# Designing a minibinder against Cas1

The target is the CRISPR-associated endonuclease Cas1 from the Terrabacteria group: MRDSTAECGTTTVWVGDQGVRYYAHGRGLTTSSHLLEAQARASSNRNERLEVARRMYTKRFAGESVDAFTMQQLRGREGVRMARIYRSLSARYGVAWGGRSYDADDFSRSDPINAAISSANAALYGLVHSVIVALGCSPGLGIVHNGNSRAFVFDIADLYKADVFLPIAFEAVAETTADLFGEVRRRMRDRMKRQKLISQIVHDIQEVLGVEPELEASVVSLWDYQQGKVSAGTNWGSSWPS

The starting minibinder is: MKKLSPKLILRIMKQMVKVFLGEPYAKELDDIDPDDDNITYEEVQKEFRKFFGEDSDLEDWFI

This is the structural model for those sequences.
């Protein structure tokens, strides 16, 4: 679409409300380009991709340094962590867990815990996708995941797997006698509200991509540089919404 | 904790309506400029209640 007709002035004037709205909408998308540019750079540059992945895994490995880990080591540690979490949830709620890849005779929705996990995943992916698109990012430009049109959705959703939707799925299976899917959806909705999960997702995307919130960002960066890194100081970015 | 801007909330809300309620409902928001820097929190709150219920508050979801 070459916009030579807008420069001619005739078509733009009469279709102008929609045409002007299109151009205003495009200008709005360019004001969101900081996050998209950071995302694109990280997804295409090996060293920057690893730096973003380390920030993502730091949120999951509280109290552990990941600065020396390769991508493969990060993925391996996540696998071990998740196995421990599943075992812990299974024990806590009394819900048997046989794994996904080894319960091959029933991946249908007749397997309550796997069905509950799928329902919780759908809710979380929908919310994360909504935030990604609203921020002007691409759902498909992944950092850890690749080869999927929703790779970045999975990257961000994985930040909340252990704390949000796995506990909900296991608890719902343990407590629900009818309408498991409805109960999981209701519990997910209530948790999204209580945790302010939408705001958390916005800030986490900004933080992992290394784009500071507008408010006070340059001042905070200057003080961090001069006085060295203070652990409490680095958390200020996650508390300051854009 | 600082609030998300009304502009960003409106953009997120439109995507949530599309994902959870469906495209026909999302199109009811097409008349609102997603890049309007002058949109107020109160205006977004009114739109939010149309789709998520009169007892729904942006504070419950976003703040």
């Amino acid at each position: 679409m070459r916009d030579s007709t807008a420069e001619c002035g005739t078509t733009t004037v009469w279709v102008g409300d929609q045409g002007v709205r299109y151009y205003a909408h495009g200008r709005g998308l360019t004001t969101s380009s900081h996050l998209l540019e950071a995302q694109a750079r990280a997804s295409s540059n090996r060293n920057e991709r690893l730096e973003v992945a380390r920030r993502m895994y730091t949120k999951r490995f509280a109290g552990e340094s990941v600065d020396a880990f390769t991508m493969q080591q990060l993925r391996g540690r996540e696998g071990v962590r998740m196995a421990r979490i599943y075992r812990s949830l299974s024990a806590r709620y009394g819900v048997a867990w046989g794994g996904r890849s080894y319960d091959a005779d029933d991946f249908s929705r007749s397997d309550p815990i796997n069905a509950a996990i799928s329902s919780a995943n759908a809710a979380l992916y929908g919310l994360v996708h909504s935030v990604i698109v609203a921020l002007g990012c691409s759902p498909g430009l992944g950092i850890v995941h690749n080869g999927n049109s929703r790779a970045f959705v999975f990257d961000i959703a994985d930040l909340y797997k252990a704390d949000v939707f796995l506990p909900i799925a296991f608890e719902a299976v343990a407590e629900t006698t009818a309408d498991l899917f409805g109960e999981v959806r209701r519990r997910m909705r209530d948790r999204m509200k209580r945790q302010k999960l939408i705001s958390q997702i916005v800030h986490d995307i900004q933080e992992v991509l290394g784009v500071e919130p507008e408010l006070e960002a340059s001042v905070v960066s200057l003080w961090d540089y001069q006085q060295g890194k203070v652990s409490a100081g680095t958390n200020w970015g996650s508390s300051w919404p854009s | 904790m600082k609030k998300l801007s009304p502009k960003l909330i409106l953009r997120i809300m439109k995507q949530m309506v599309k994902v959870f309620l469906g495209e026909p409902y999302a199109k009811e928001l097409d008349d609102i400029d997603p890049d309007d820097d002058n949109i107020t929190y109160e205006e977004v709150q009114k739109e939010f209640r149309k789709f998520f219920g009169e007892d729904s508050d942006l504070e419950d979801w976003f703040i």

All structures and effects on binding described here are a prediction model's estimates, presumably reasonable, and none has been measured.

## Ile12→Gly + Phe62→Leu

In the binder's first helix, Ile12 rests against target Ala134 and Ile198. In its fourth, Phe62 also meets Ile198 and makes a backbone hydrogen bond to target Ser199. What happens when they shrink to glycine and leucine?

The pair is predicted to impair binding severely, so the starting design remains the current lead. No reliable pose emerges. Glycine plausibly leaves a cavity and loosens the helix, but this step cannot separate the two replacements.

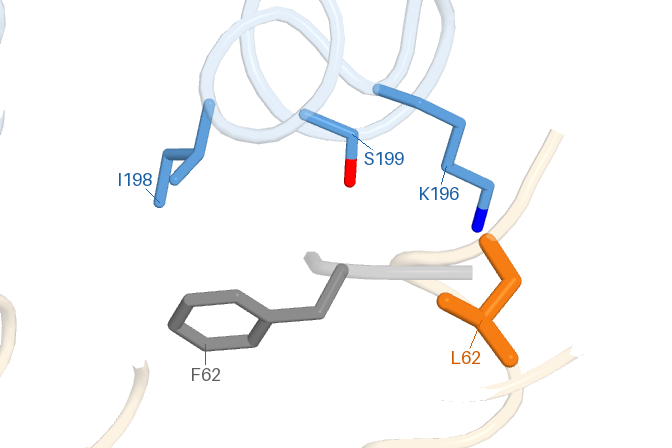
Phe62→Leu is overlaid on the earlier pose, with the old side chain gray, the new one orange, and target Lys196, Ile198 and Ser199 blue. Dashes in these pictures mark polar contacts in a single prediction; the text counts only contacts that most of the models share.

## Val19→Asn + Asp57→Ser

The binder's Val19, in the first helix, touches target Gly126, while its loop residue Asp57 has no lasting target contact. How do asparagine and serine fare in their places?

This variant outperforms the start in silico and becomes the current lead, carrying both replacements forward. In a shifted pose, Asn19 hydrogen-bonds to the target's Gly126 backbone, His129 and Ser130. Ser57 finds no steady partner, so the likelier contributor is the new amide, which can satisfy polar groups as valine cannot, though neither replacement is tested alone.

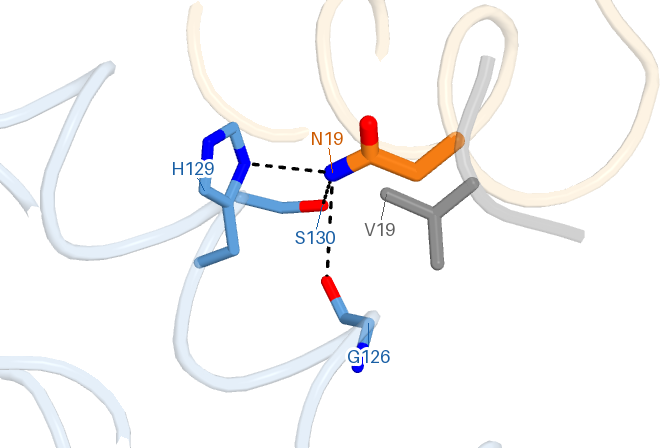
Val19→Asn appears with target Gly126, His129 and Ser130.

## Ile63→Leu

At the binder's C-terminus, Ile63 only grazes target Lys196. Does switching to its isomer, leucine, matter?

The replacement is predicted to improve binding and joins the current lead. Leu63 still just brushes Lys196, while the pose shifts and binder Trp61 loses contact with target Ile198. These contacts do not explain the gain.

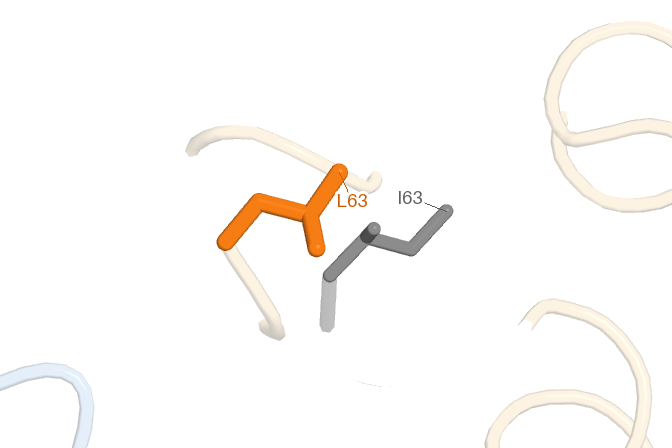
Ile63→Leu is shown with no target residue near enough to draw.

## Lys2→Ser

Lys2, in the binder's opening loop, lies against target Pro213 and forms a backbone hydrogen bond with target His203. What does a small serine do here?

It is predicted to be neutral, and the current lead stays. Ser2 holds no steady contact in the shifted pose, suggesting that the lysine's interactions contribute little.

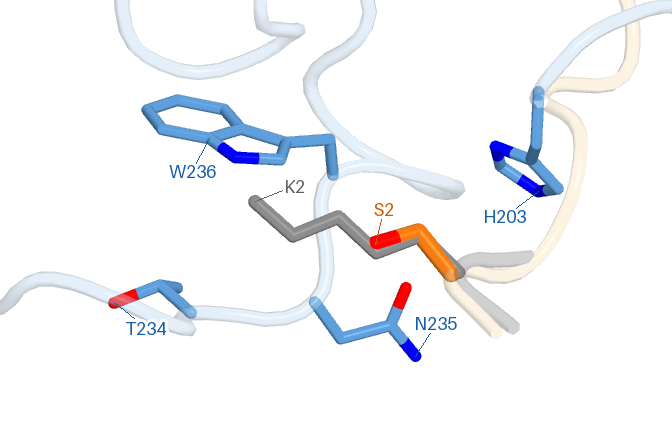
Lys2→Ser is overlaid on the new pose near target His203, Thr234, Asn235 and Trp236.

## Arg11→Leu

From the binder's first helix, Arg11 leans on target Ala134 and hydrogen-bonds to its backbone. What follows if it becomes a nonpolar leucine?

By the score, the variant is about level with the current lead, and it is not kept. Leu11 retains the packing against Ala134 without the hydrogen bond, so that bond appears dispensable.

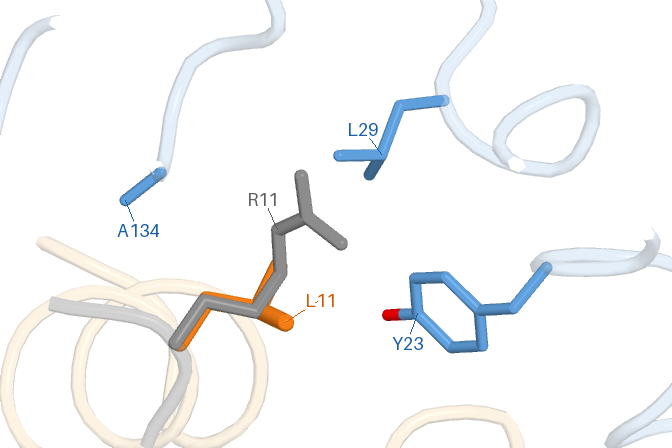
Arg11→Leu is overlaid on the new pose beside target Tyr23, Leu29 and Ala134.

## Lys2→Gln

Binder Lys2 still contacts target His203 and Pro213. How does glutamine, fairly long but uncharged, compare?

Predicted binding is essentially unchanged, and lysine stays. Gln2 loses the backbone hydrogen bond and only skims Pro213, again implying that positive charge is unnecessary here.

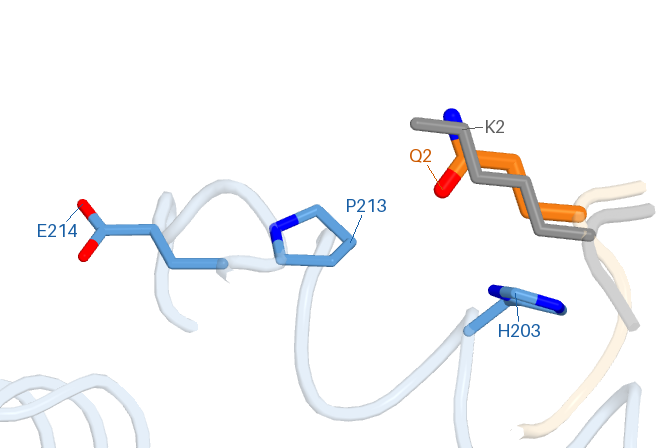
Lys2→Gln appears with target His203, Pro213 and Glu214.

## Leu8→Ser + Gln15→Glu

Along the binder's first helix, Leu8 covers target Ala134 and Leu135. Gln15 lies against target Ser130 and Val133, with a backbone hydrogen bond to Ser130. What comes of serine at 8 and glutamate at 15?

Together they are predicted to destabilize the complex and are set aside. Ser8 merely grazes target Glu216, and binder Arg11 stops packing against Ala134. Glu15 touches Ser130, Val133 and Ala134 but lacks the hydrogen bond, while binder Trp61 regains target Ile198. Lost hydrophobic cover is a plausible cause, as is a charge beside nonpolar residues.

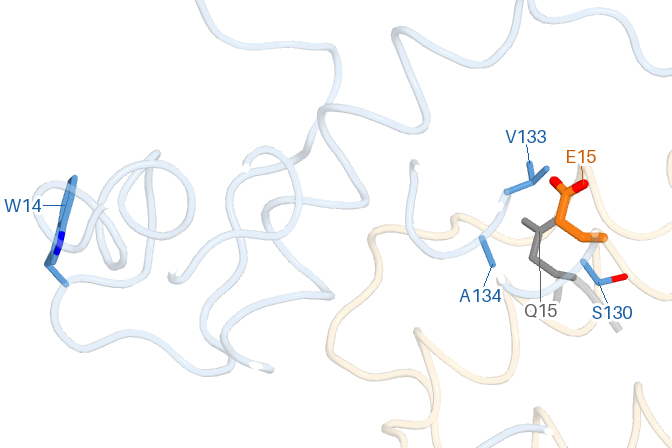
Gln15→Glu is shown among target Trp14, Ser130, Val133 and Ala134.

## Glu23→Gln + Asp31→Glu

Neither Glu23, in the binder's second helix, nor its loop residue Asp31 touches the target consistently. Does neutralizing the former and lengthening the latter change anything?

The step makes little difference in silico, leaving the current lead in place. Gln23 and Glu31 also lack steady target contacts, which probably accounts for the tolerance.

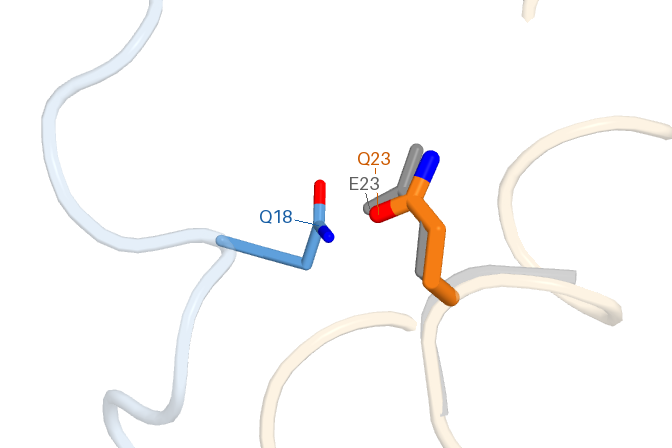
Glu23→Gln is overlaid on the new pose near target Gln18.

## Ile12→Trp

Binder Ile12 sits against target Ala134 and Ile198. How does this hydrophobic spot respond to the much larger tryptophan?

The variant is far inferior by the score and is dropped. Trp12 hydrogen-bonds to target Ser130 and contacts Ser130, Val131 and Ile198, but the binder adopts a different pose. The indole probably cannot fit the original arrangement, and fresh contacts need not repay the cost of moving a whole interface.

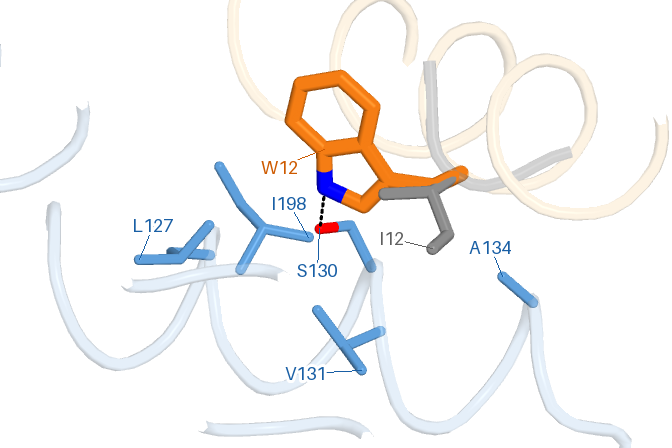
Ile12→Trp is overlaid on the new pose among target Leu127, Ser130, Val131, Ala134 and Ile198.

## Lys2→Gln + Asp35→Leu

The binder's Lys2 meets target His203 and Pro213, whereas its loop residue Asp35 has no regular target partner. What if glutamine at 2 comes with leucine at 35?

The combination is predicted to be neutral and is not adopted. Gln2 lightly touches target Pro213 and Glu214, and Leu35 reaches target Arg27. That added contact may be too peripheral to matter.

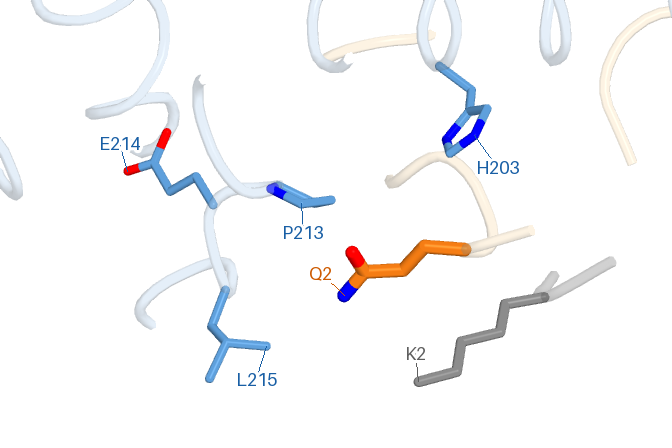
Lys2→Gln is shown beside target His203, Pro213, Glu214 and Leu215.

## Met1→Tyr + Ile12→Tyr

Binder Met1 lies across target Ser199, Gln200 and His203, and binder Ile12 against target Ala134 and Ile198. What does tyrosine at both positions bring?

This design underperforms the current lead by a wide margin in silico and is discarded. It cannot be placed on the target with confidence. Given the result with tryptophan alone, crowding at position 12 is the likelier cause.

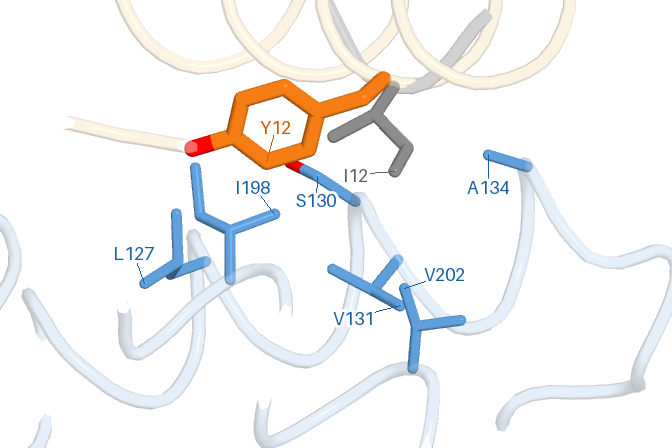
Ile12→Tyr is overlaid on the earlier pose among target Leu127, Ser130, Val131, Ala134, Ile198 and Val202.

## Lys2→Ser + Asp31→Phe

Serine again replaces binder Lys2, the partner of target His203 and Pro213. Does it matter if binder Asp31, which has no steady target contact, also becomes phenylalanine?

The pair is predicted neither to improve nor to impair binding, so the current lead stands. Ser2 just brushes Pro213, and Phe31 seems to find no target surface on which to bury its ring.

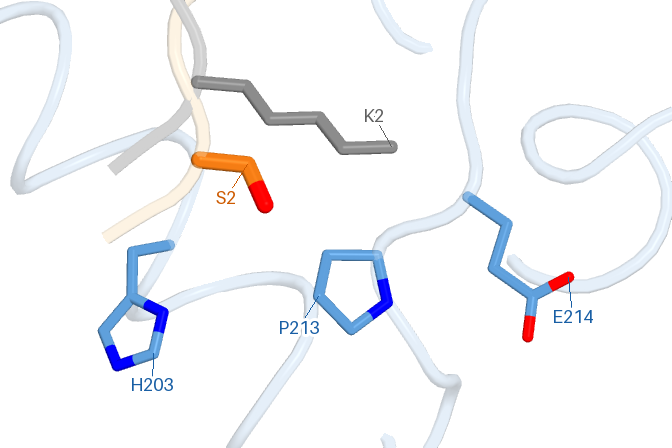
Lys2→Ser appears with target His203, Pro213 and Glu214.

## Lys2→Glu

What about reversing the charge of binder Lys2, next to target His203 and Pro213, with glutamate?

The complex is predicted to be about as stable as before, and lysine is retained. Glu2 keeps the backbone hydrogen bond to His203 but leaves Pro213, while binder Trp61 regains target Ile198. Position 2 appears largely indifferent to charge.

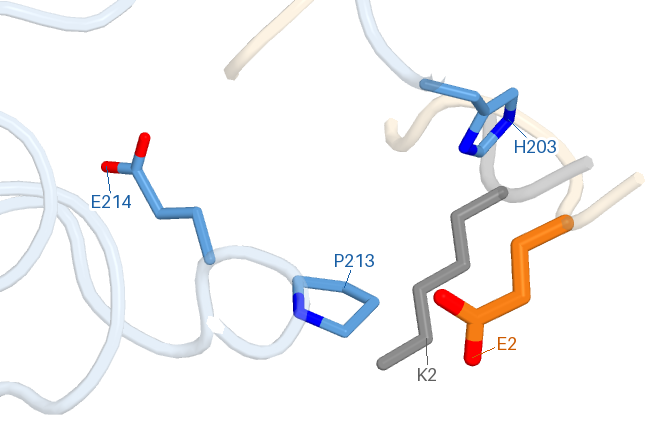
Lys2→Glu is shown near target His203, Pro213 and Glu214.

## Arg11→Tyr + Asp35→Tyr

Binder Arg11 touches and hydrogen-bonds to target Ala134, while binder Asp35 makes no lasting target contact. How does a tyrosine at each site perform?

The variant roughly ties in silico and goes no further. Both rings settle against target Val220, and Ala134 loses its partner at position 11 but gains binder Gln15. These changes may offset one another, or each may count for little.

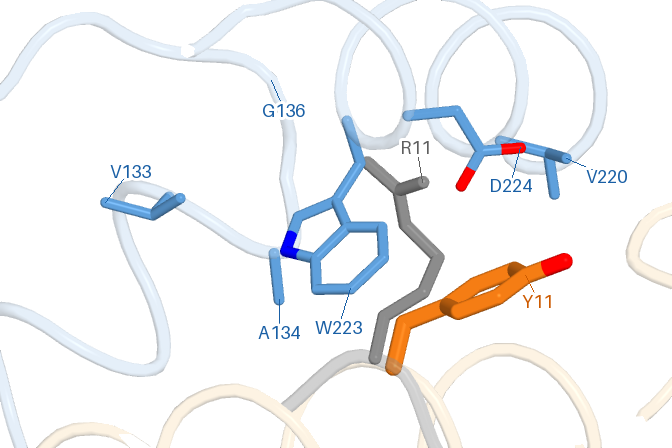
Arg11→Tyr appears among target Val133, Ala134, Gly136, Val220, Trp223 and Asp224.

## Trp61→Leu

In the binder's fourth helix, Trp61 spreads over target Arg189, Met192 and Lys193. What is the effect of leucine, smaller but still hydrophobic?

The replacement is predicted to be deleterious, so tryptophan stays. Leu61 contacts target Ile198 instead of that patch, and binder Asp60 loses its backbone hydrogen bond to target Lys196. The broad indole probably spans the methionine and the nonpolar stems of arginine and lysine in a way leucine cannot.

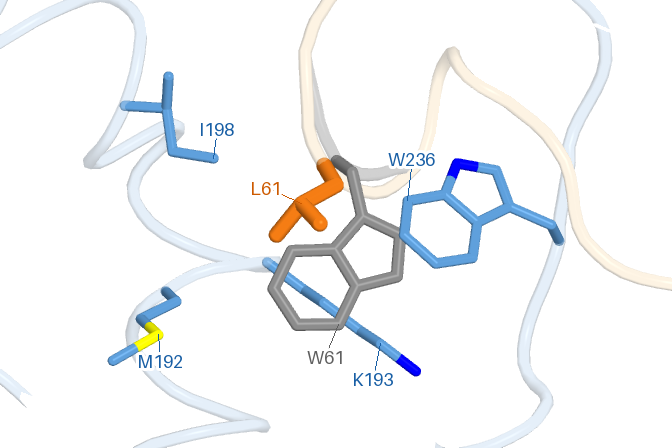
Trp61→Leu is overlaid on the new pose with target Met192, Lys193, Ile198 and Trp236.

## Met1→Tyr + Leu8→Phe

The binder's Met1 touches target Ser199, Gln200 and His203, and its Leu8 touches target Ala134 and Leu135. What happens when both turn aromatic?

The predicted effect is neutral, and neither is carried forward. Tyr1 and Phe8 keep those partners, with Phe8 adding target Val202. Meanwhile binder Leu4 and Arg11 lose their packing against Ser199 and Ala134, respectively. Position 8 seems able to take a larger residue that preserves its hydrophobic cover.

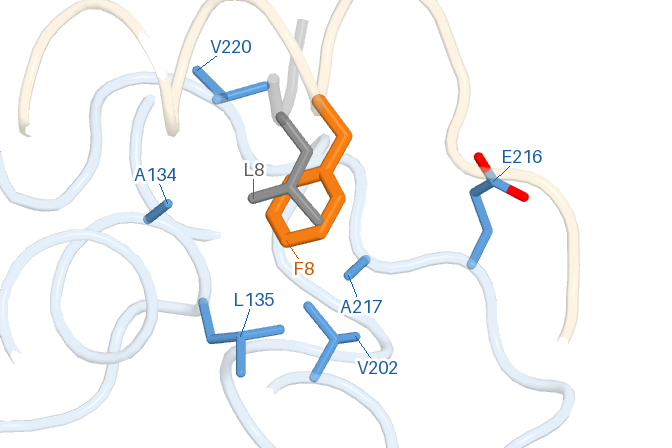
Leu8→Phe is shown with target Ala134, Leu135, Val202, Glu216, Ala217 and Val220.

## Lys2→His + Ile12→Phe

Binder Lys2 contacts target His203 and Pro213, and binder Ile12 contacts target Ala134 and Ile198. How do histidine and phenylalanine serve in their places?

They are predicted to destabilize the complex greatly, and the current lead holds. His2 keeps the lysine's contacts and adds target Leu215. Phe12 meets target Leu127, Ser130, Val131 and Ile198, but other packing rearranges: binder Met16 trades Ile198 for Ser130, binder Phe20 leaves Leu127, and binder Met1 leaves target Ser199. Since position 2 has been so tolerant, the likely cause is the ring at 12 displacing its neighbors.

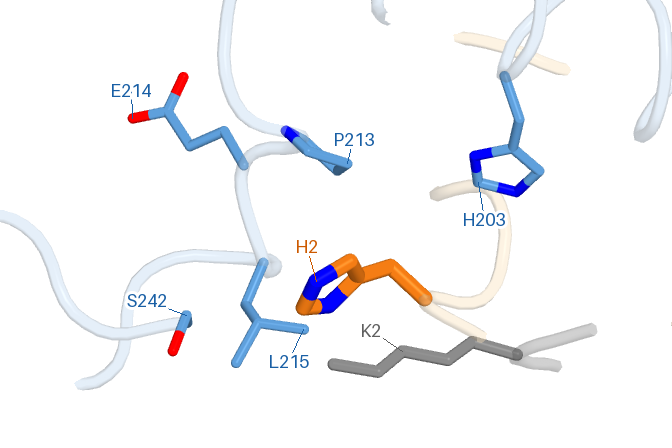
Lys2→His appears beside target His203, Pro213, Glu214, Leu215 and Ser242.

## Glu59→Trp

Glu59, in the binder's fourth helix, engages target Lys196 through a backbone hydrogen bond. Does exchanging it for tryptophan make a difference?

By the score, the variant is far inferior, and it is not kept. Trp59 has no steady target contact, and binder Met16 loses its backbone hydrogen bond to target Ser130, although binder Trp61 regains target Ile198. Added bulk may unseat the helix, or the negative charge may have suited the nearby target lysines. Even a backbone contact can depend on the side chain.

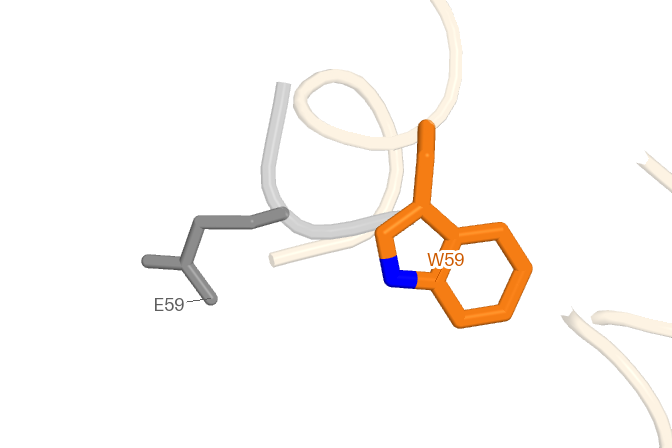
Glu59→Trp is overlaid on the new pose, with no target residue near enough to draw.

## The resulting design and what Cas1 asks of a binder

The best design overall carries Val19→Asn + Asp57→Ser + Ile63→Leu. It is superior to the start by the score, and its interface is predicted with confidence.

Its sequence is: MKKLSPKLILRIMKQMVKNFLGEPYAKELDDIDPDDDNITYEEVQKEFRKFFGEDSSLEDWFL

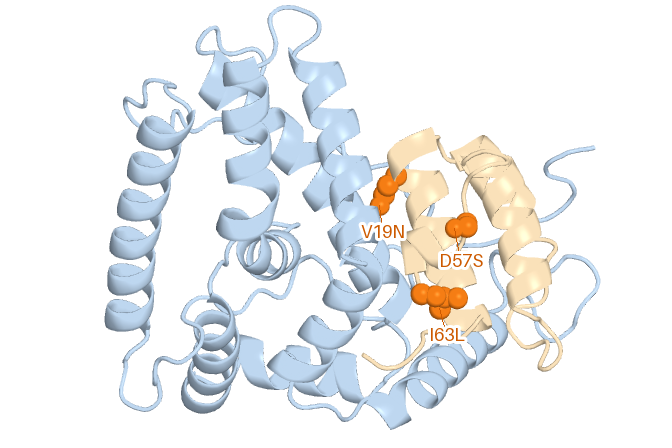
The whole complex shows the target in pale blue and the binder in pale orange, with side chains that differ from the start as orange spheres.

On the binder's first helix, the predictions favor a hydrophobic face of Leu8, Ile12, Met16 and Phe20 against target Leu127, Ala134, Leu135 and Ile198. Position 12 appears to need a medium-sized aliphatic side chain, since every variant with glycine or an aromatic ring there fares far worse, although only tryptophan is tested alone. Position 8 seems to accept leucine or phenylalanine. Beside this face, neutral amides at 15 and 19 are favored for hydrogen bonding around target Ser130, on the evidence of paired replacements.

On the binder's fourth helix, the predictions favor glutamate at 59 and a broad tryptophan at 61 over target Arg189, Met192 and Lys193. Binder Glu59, Asp60 and Phe62 supply backbone hydrogen bonds to target Lys196 and Ser199, with Phe62 also covering Ile198. Leucine is preferred to isoleucine at 63 for no evident reason.

Binder positions 1, 2, 11, 23, 31 and 35 can change with little predicted gain or loss. What the predictions discourage is crowding or emptying position 12, pairing a small polar residue at 8 with an acid at 15, shrinking Trp61 to leucine, and putting tryptophan in place of Glu59.